User: The target is a DUF7122 domain-containing protein.

Target sequence: MSDDETYLGLGEGEAAPDEHDTTSDASDRTETDLDENVSHRFDRLAPTDAERTVAGRPSREAVLQWWDDRFGIPPATFAEHTLWEKGNGKLWVLAGDAADPSDVEAVGMTFLRTRQEHWKPTTDAVQRFGDAATQNVIELKREEARRFAAGEDQSIDRWDGDWGYLIAAHELAGDRAILGVGLYVHGELRSMVPKGRRRDL

Starting minibinder: MLESYLEKDARSAREGREATQTVIPPPSAFKGLSKKRKKQLKSFFRKYNKAFKTGDFLALAELNKEVKAFVAEVEADQ

All structures and binding outcomes here are computed predictions, not experimental measurements.

What does the binder edit F52M do?

Reply: F52, in helix 2, rests against target M109 and D124 and makes a backbone hydrogen bond to target R197. The variant ranks higher and becomes the running best. M52 keeps the M109 contact and the hydrogen bond but leaves D124. A flexible side chain may fit here more easily than a ring.

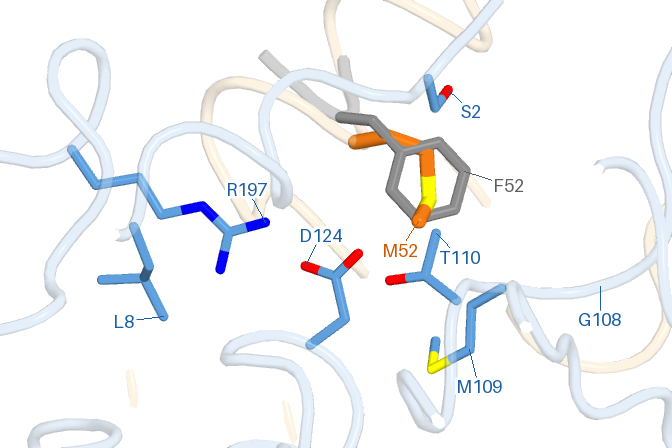
F52M near target M109, D124 and R197, with the old side chain gray, the new one orange and target residues blue. In every panel, a dashed line is a polar contact in that particular model; the description keeps to bonds found in a majority of the models.

User: What about Q21H with Y48A?

Reply: Q21, in helix 1, grazes target L94 and A95. Y48, in helix 2, lies against target A106 and hydrogen-bonds to the target's G108 backbone. The pair ranks far lower and is dropped. The binder can no longer be placed reliably. Losing the tyrosine's ring and hydroxyl is a plausible cause, though the edits are not separated.

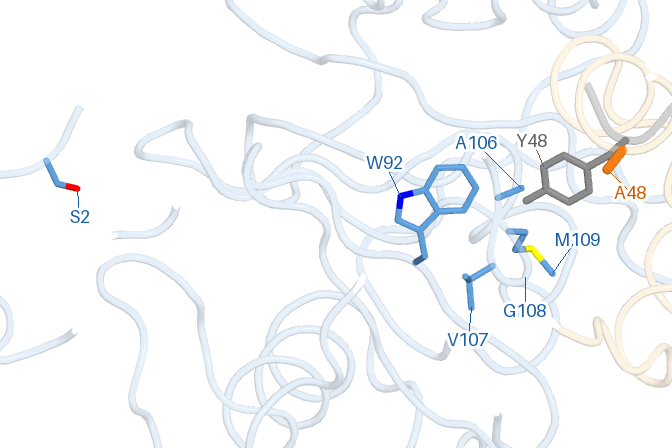
Y48A beside target A106, V107 and G108.

User: And Q21I with I24N?

Reply: Q21 has only those light contacts, while I24, in the binder's strand, lies against target E105 and A106 and pairs with their backbone. The predicted effect is strongly negative, so the running best stands. No dependable binding arrangement emerges. Polar asparagine may undermine the packing that supports the strand, but Q21I could also contribute.

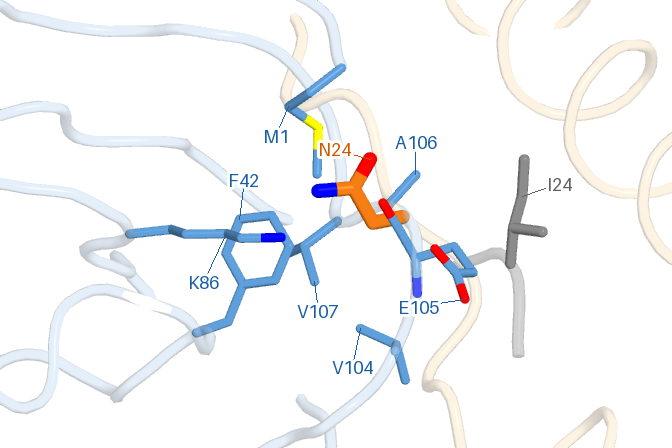
I24N, overlaid on the earlier design's pose, near target V104, E105 and A106.

User: How does E3P fare?

Reply: E3, early in helix 1, forms a salt bridge with target R142 and contacts target L172. This variant is a poorer predicted binder and is set aside. P3 hardly reaches either residue, and binder L2 and R17 lose their packing with target R142 and R128, respectively. Proline cannot supply the negative charge, which probably loosens this end of the helix.

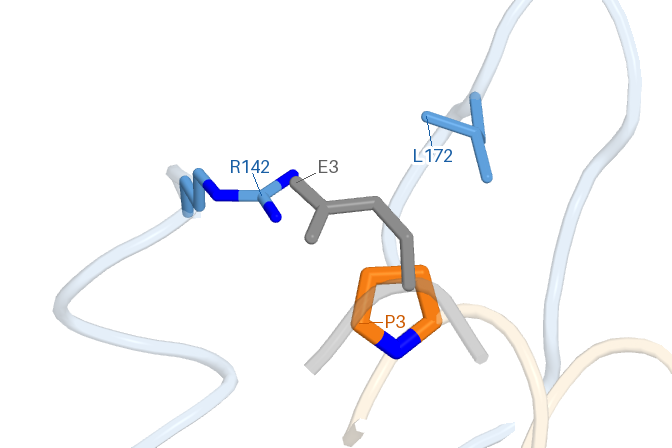
E3P with target R142 and L172.

User: What happens with T20F and L60A?

Reply: T20, in helix 1, shares a backbone hydrogen bond with target A95 and touches target M109. L60, in helix 3, brushes target G108. The variant ranks lower, and neither edit is kept. F20 retains the old contacts and adds target R128, while A60 has no consistent partner. Other contacts shift both ways, including binder R17 losing its packing with R128. The ring may crowd that spot, or alanine may support the fold less well.

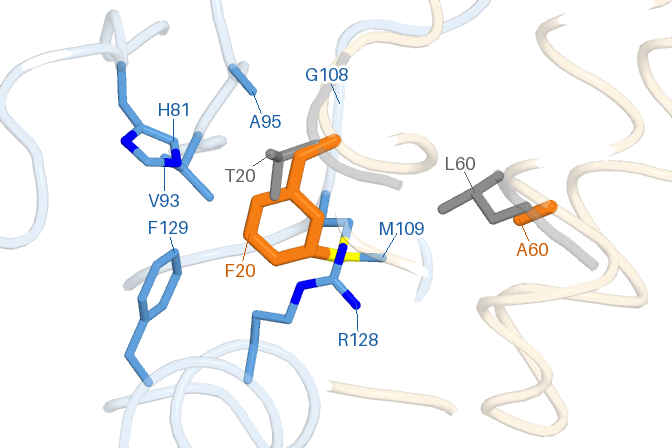
T20F and L60A among target A95, G108, M109 and R128.

User: What about R17E with G55E?

Reply: R17, in helix 1, leans on target R128, and loop residue G55 skims target R197. Together the edits are predicted to destabilize the complex greatly, so both are dropped. There is no trustworthy pose to explain why. Glutamates near arginines might seem attractive, but they could disturb the binder itself, for instance if the loop needs glycine's flexibility.

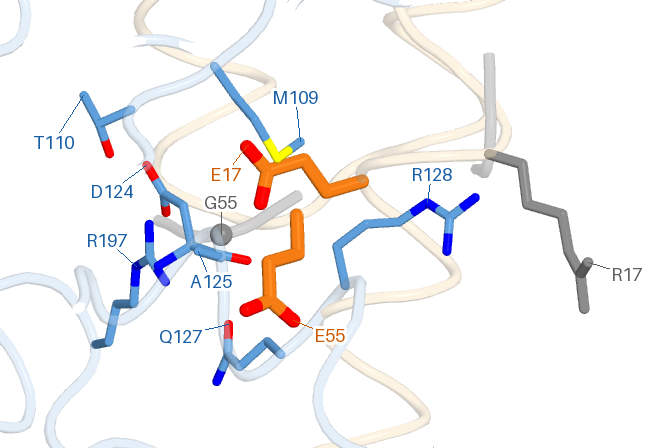
R17E and G55E, overlaid on the earlier design's pose, with target D124, R128 and R197.

User: And A13I with F45K?

Reply: A13, in helix 1, just reaches target Q127 and R128. F45, in helix 2, covers target E105 and A106. The predicted effect is positive, and both edits join F52M in the running best. I13 settles against Q127, K45 hydrogen-bonds to the E105 backbone, and binder E7 gains contact with target L172. Isoleucine may fill a gap and lysine may suit the acidic surroundings, but neither can be credited alone.

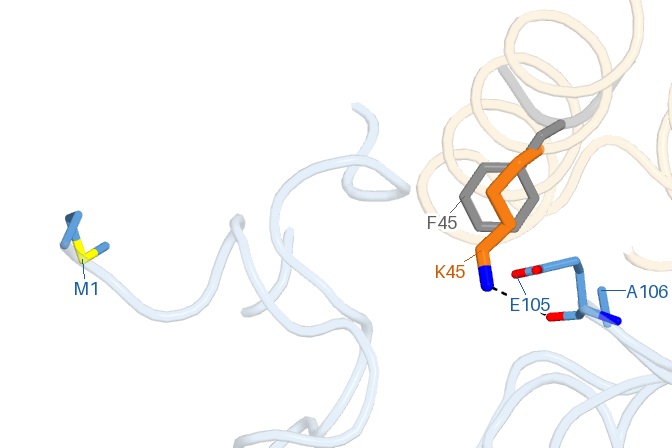
F45K next to target E105 and A106.

User: What do Q21F and K53L do together?

Reply: Q21 still grazes target L94 and A95, and K53, in helix 2, makes a backbone hydrogen bond to target R197. This variant ranks far below the running best and is discarded. F21 makes only faint contacts, L53 trades the hydrogen bond for contact with target G196, and binder D9 loses its hydrogen bond to target Q127. Either hydrophobic replacement could shift how the binder sits.

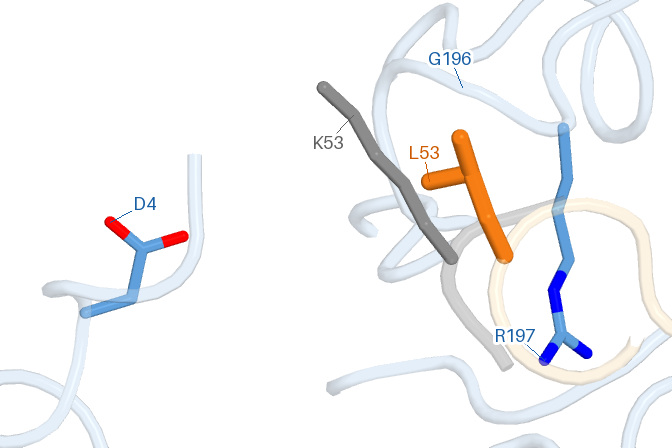
K53L near target G196 and R197.

User: How about M1S with P26K?

Reply: M1, at the binder's tip, brushes target R142. P26, in the loop after the strand, sits against target D103 and V104. The result is a far better predicted binder, and both edits carry forward. K26 keeps those contacts, reaches target E105 and adds a backbone-to-backbone hydrogen bond with D103. Binder I13 and T20 also gain contacts with target R128, while S1 only skims target L201. Unlike proline, lysine offers a backbone NH and a positive charge for this acidic stretch. That is a likely explanation, although M1S may share the credit.

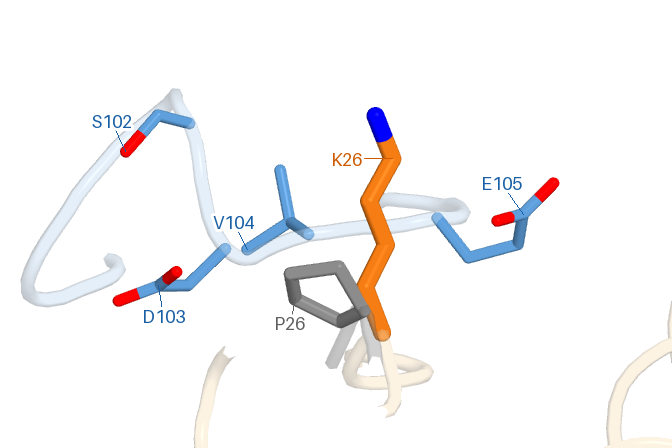
P26K alongside target D103, V104 and E105.

User: What about R17D with K45H?

Reply: In the running best, R17 lightly touches target R128, and K45 now forms a salt bridge with target E105. The predicted effect is strongly negative, so neither edit stays. H45 touches E105 without the salt bridge, D17 makes only glancing contacts, and binder K53 loses its hydrogen bond to target R197. Histidine is mostly uncharged and aspartate is a poor helix former, so either could be responsible.

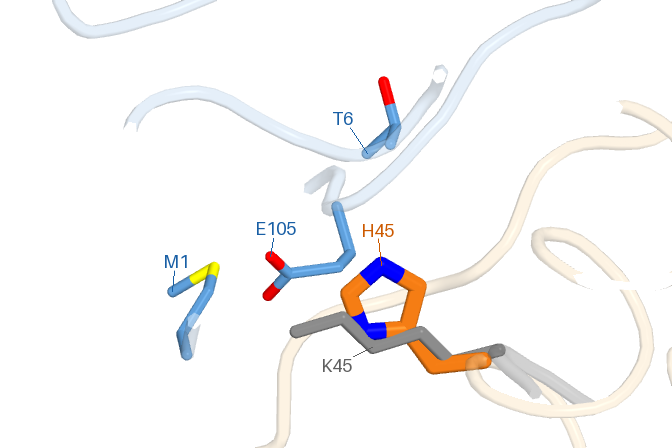
K45H beside target E105.

User: And Y5I with F57D?

Reply: Y5, in helix 1, lies against target R199 and L201. F57, in helix 3, nestles among target M109, D124, Q127 and R128. The variant ranks much lower and is not kept. I5 holds the same partners, but D57 exchanges the ring's packing for a salt bridge with R128. That probably compensates poorly, especially with acidic D124 nearby.

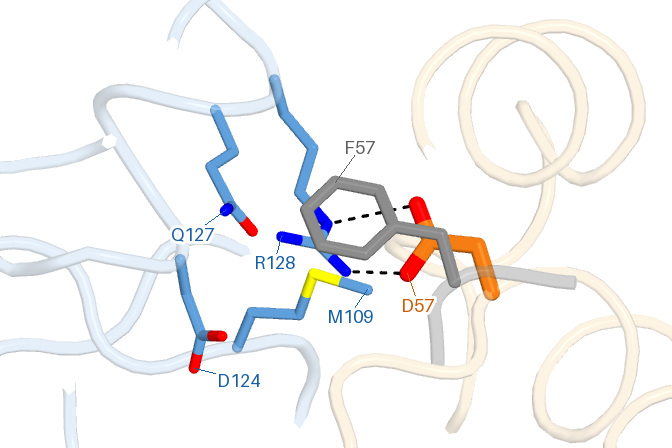
F57D among target M109, D124, Q127 and R128.

User: What does Q21F do alone?

Reply: Q21 again has only light contact with target L94 and A95. The edit is predicted to destabilize the complex greatly, so glutamine stays. F21 presses against A95, but binder I13 and T20 lose their hydrogen bond and packing, respectively, with target R128. The ring may nudge helix 1 out of position. Q21F could therefore account for the earlier result with K53L, though the background differs.

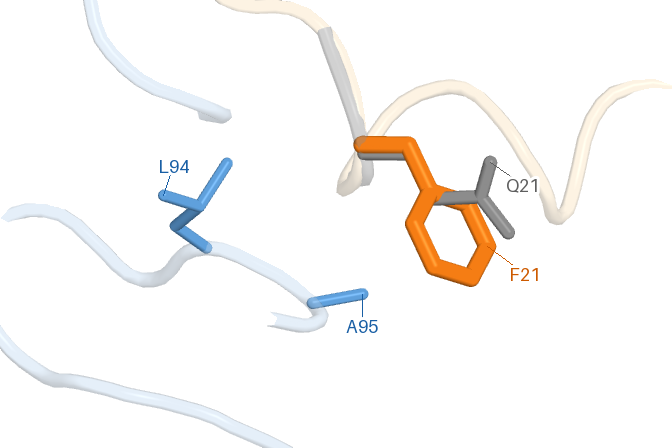
Q21F with target L94 and A95.

User: How does D9N compare?

Reply: D9, in helix 1, hydrogen-bonds to target Q127. The ranking is essentially unchanged, and the running best keeps D9. N9 merely brushes target Q127 and I178. Binder I13 loses its hydrogen bond to target R128, and binder F57 its contact with Q127. These interactions appear dispensable, so their loss alone is unlikely to explain the earlier drops.

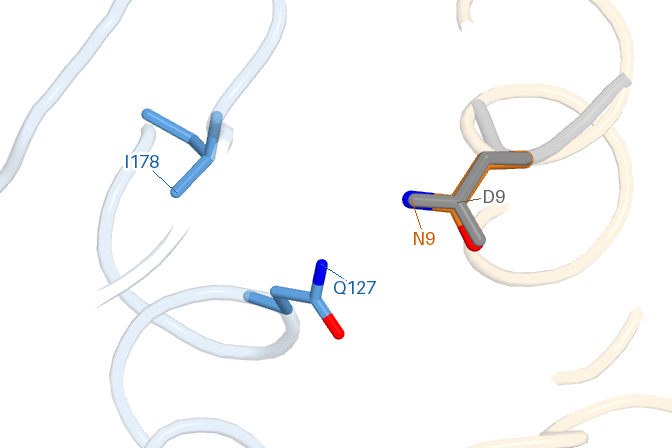
D9N near target Q127 and I178.

User: And Y5I by itself?

Reply: Y5 rests on target R199 and L201. The predicted effect is about neutral, and the edit is not adopted. I5 keeps both partners while contacts elsewhere reshuffle, so the aromatic ring seems unnecessary. This points to F57D as the main liability in the earlier pair.

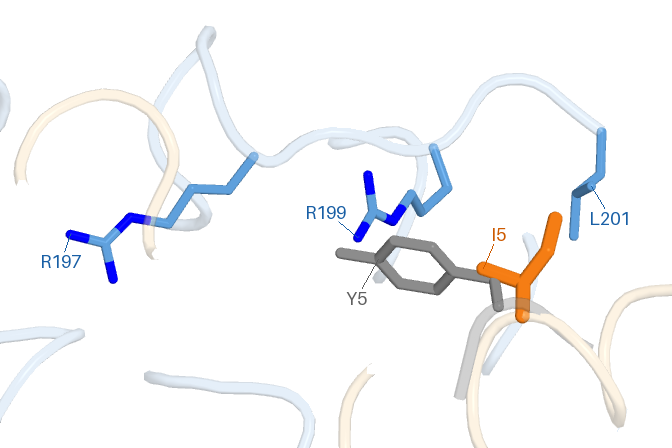
Y5I beside target R199 and L201.

User: What about S1G with R17P?

Reply: S1 skims target L201, and R17 skims target R128. This is a far poorer predicted binder, so the running best stands. G1 and P17 make the same faint contacts, but binder F57 loses target D124 and Q127, and binder D9 loses its hydrogen bond. Proline probably distorts helix 1, though its effect is not isolated from S1G.

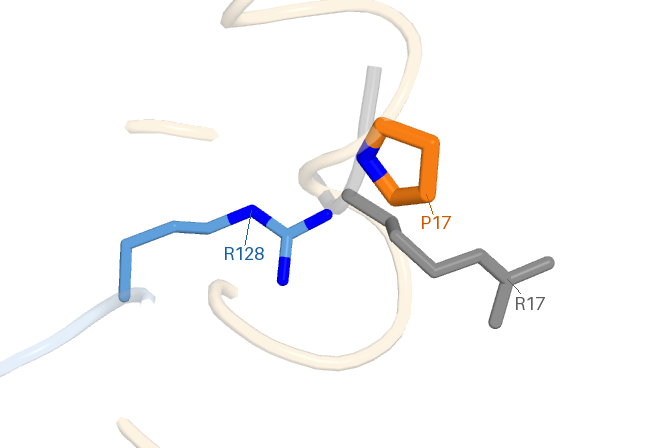
R17P next to target R128.

User: Which design ranks highest overall?

Reply: The one carrying M1S, A13I, P26K, F45K and F52M. It ranks far above the start, and its interface is predicted with confidence.

Its sequence: SLESYLEKDARSIREGREATQTVIPKPSAFKGLSKKRKKQLKSFKRKYNKAMKTGDFLALAELNKEVKAFVAEVEADQ

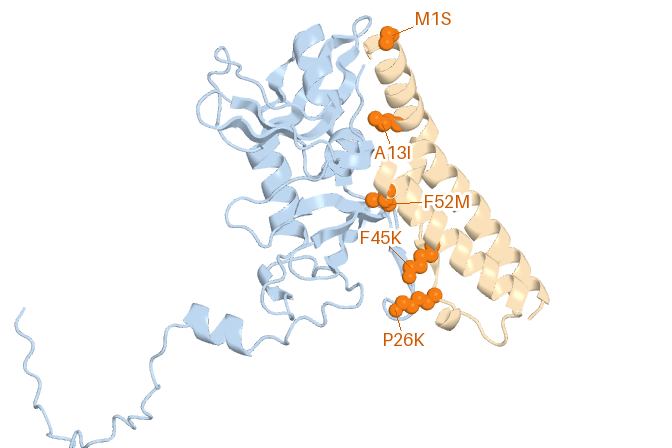
The whole final complex, with the target pale blue, the binder pale orange and side chains that differ from the start as orange spheres.

User: What does this target want from a binder?

Reply: The predictions favor backbone pairing from binder T20, T22, I24 and K26 to target A95, G108, E105, A106 and D103, supported by hydrophobic side chains at binder 23 and 24. Beside the target's acidic D103 and E105, they favor lysines at binder 26 and 45, although each arrives with a second edit.

Around target M109, the favored binder offers flexible methionine at 52 and phenylalanine at 57, with its Y48 against target A106. Along helix 1, it has glutamate at 3 for target R142, leucines at 2 and 6 for packing, and isoleucine at 13 against target Q127. Position 5 accepts tyrosine or isoleucine, and position 9 aspartate or asparagine.

In the binder, the predictions disfavor proline at 3, phenylalanine at 21 and, by inference, aspartate at 57. Paired edits suggest, less certainly, avoiding acids or proline at 17, asparagine at 24, histidine at 45 and alanine at 48. They also favor keeping Q21, which shows that a residue with little target contact is not necessarily free to change.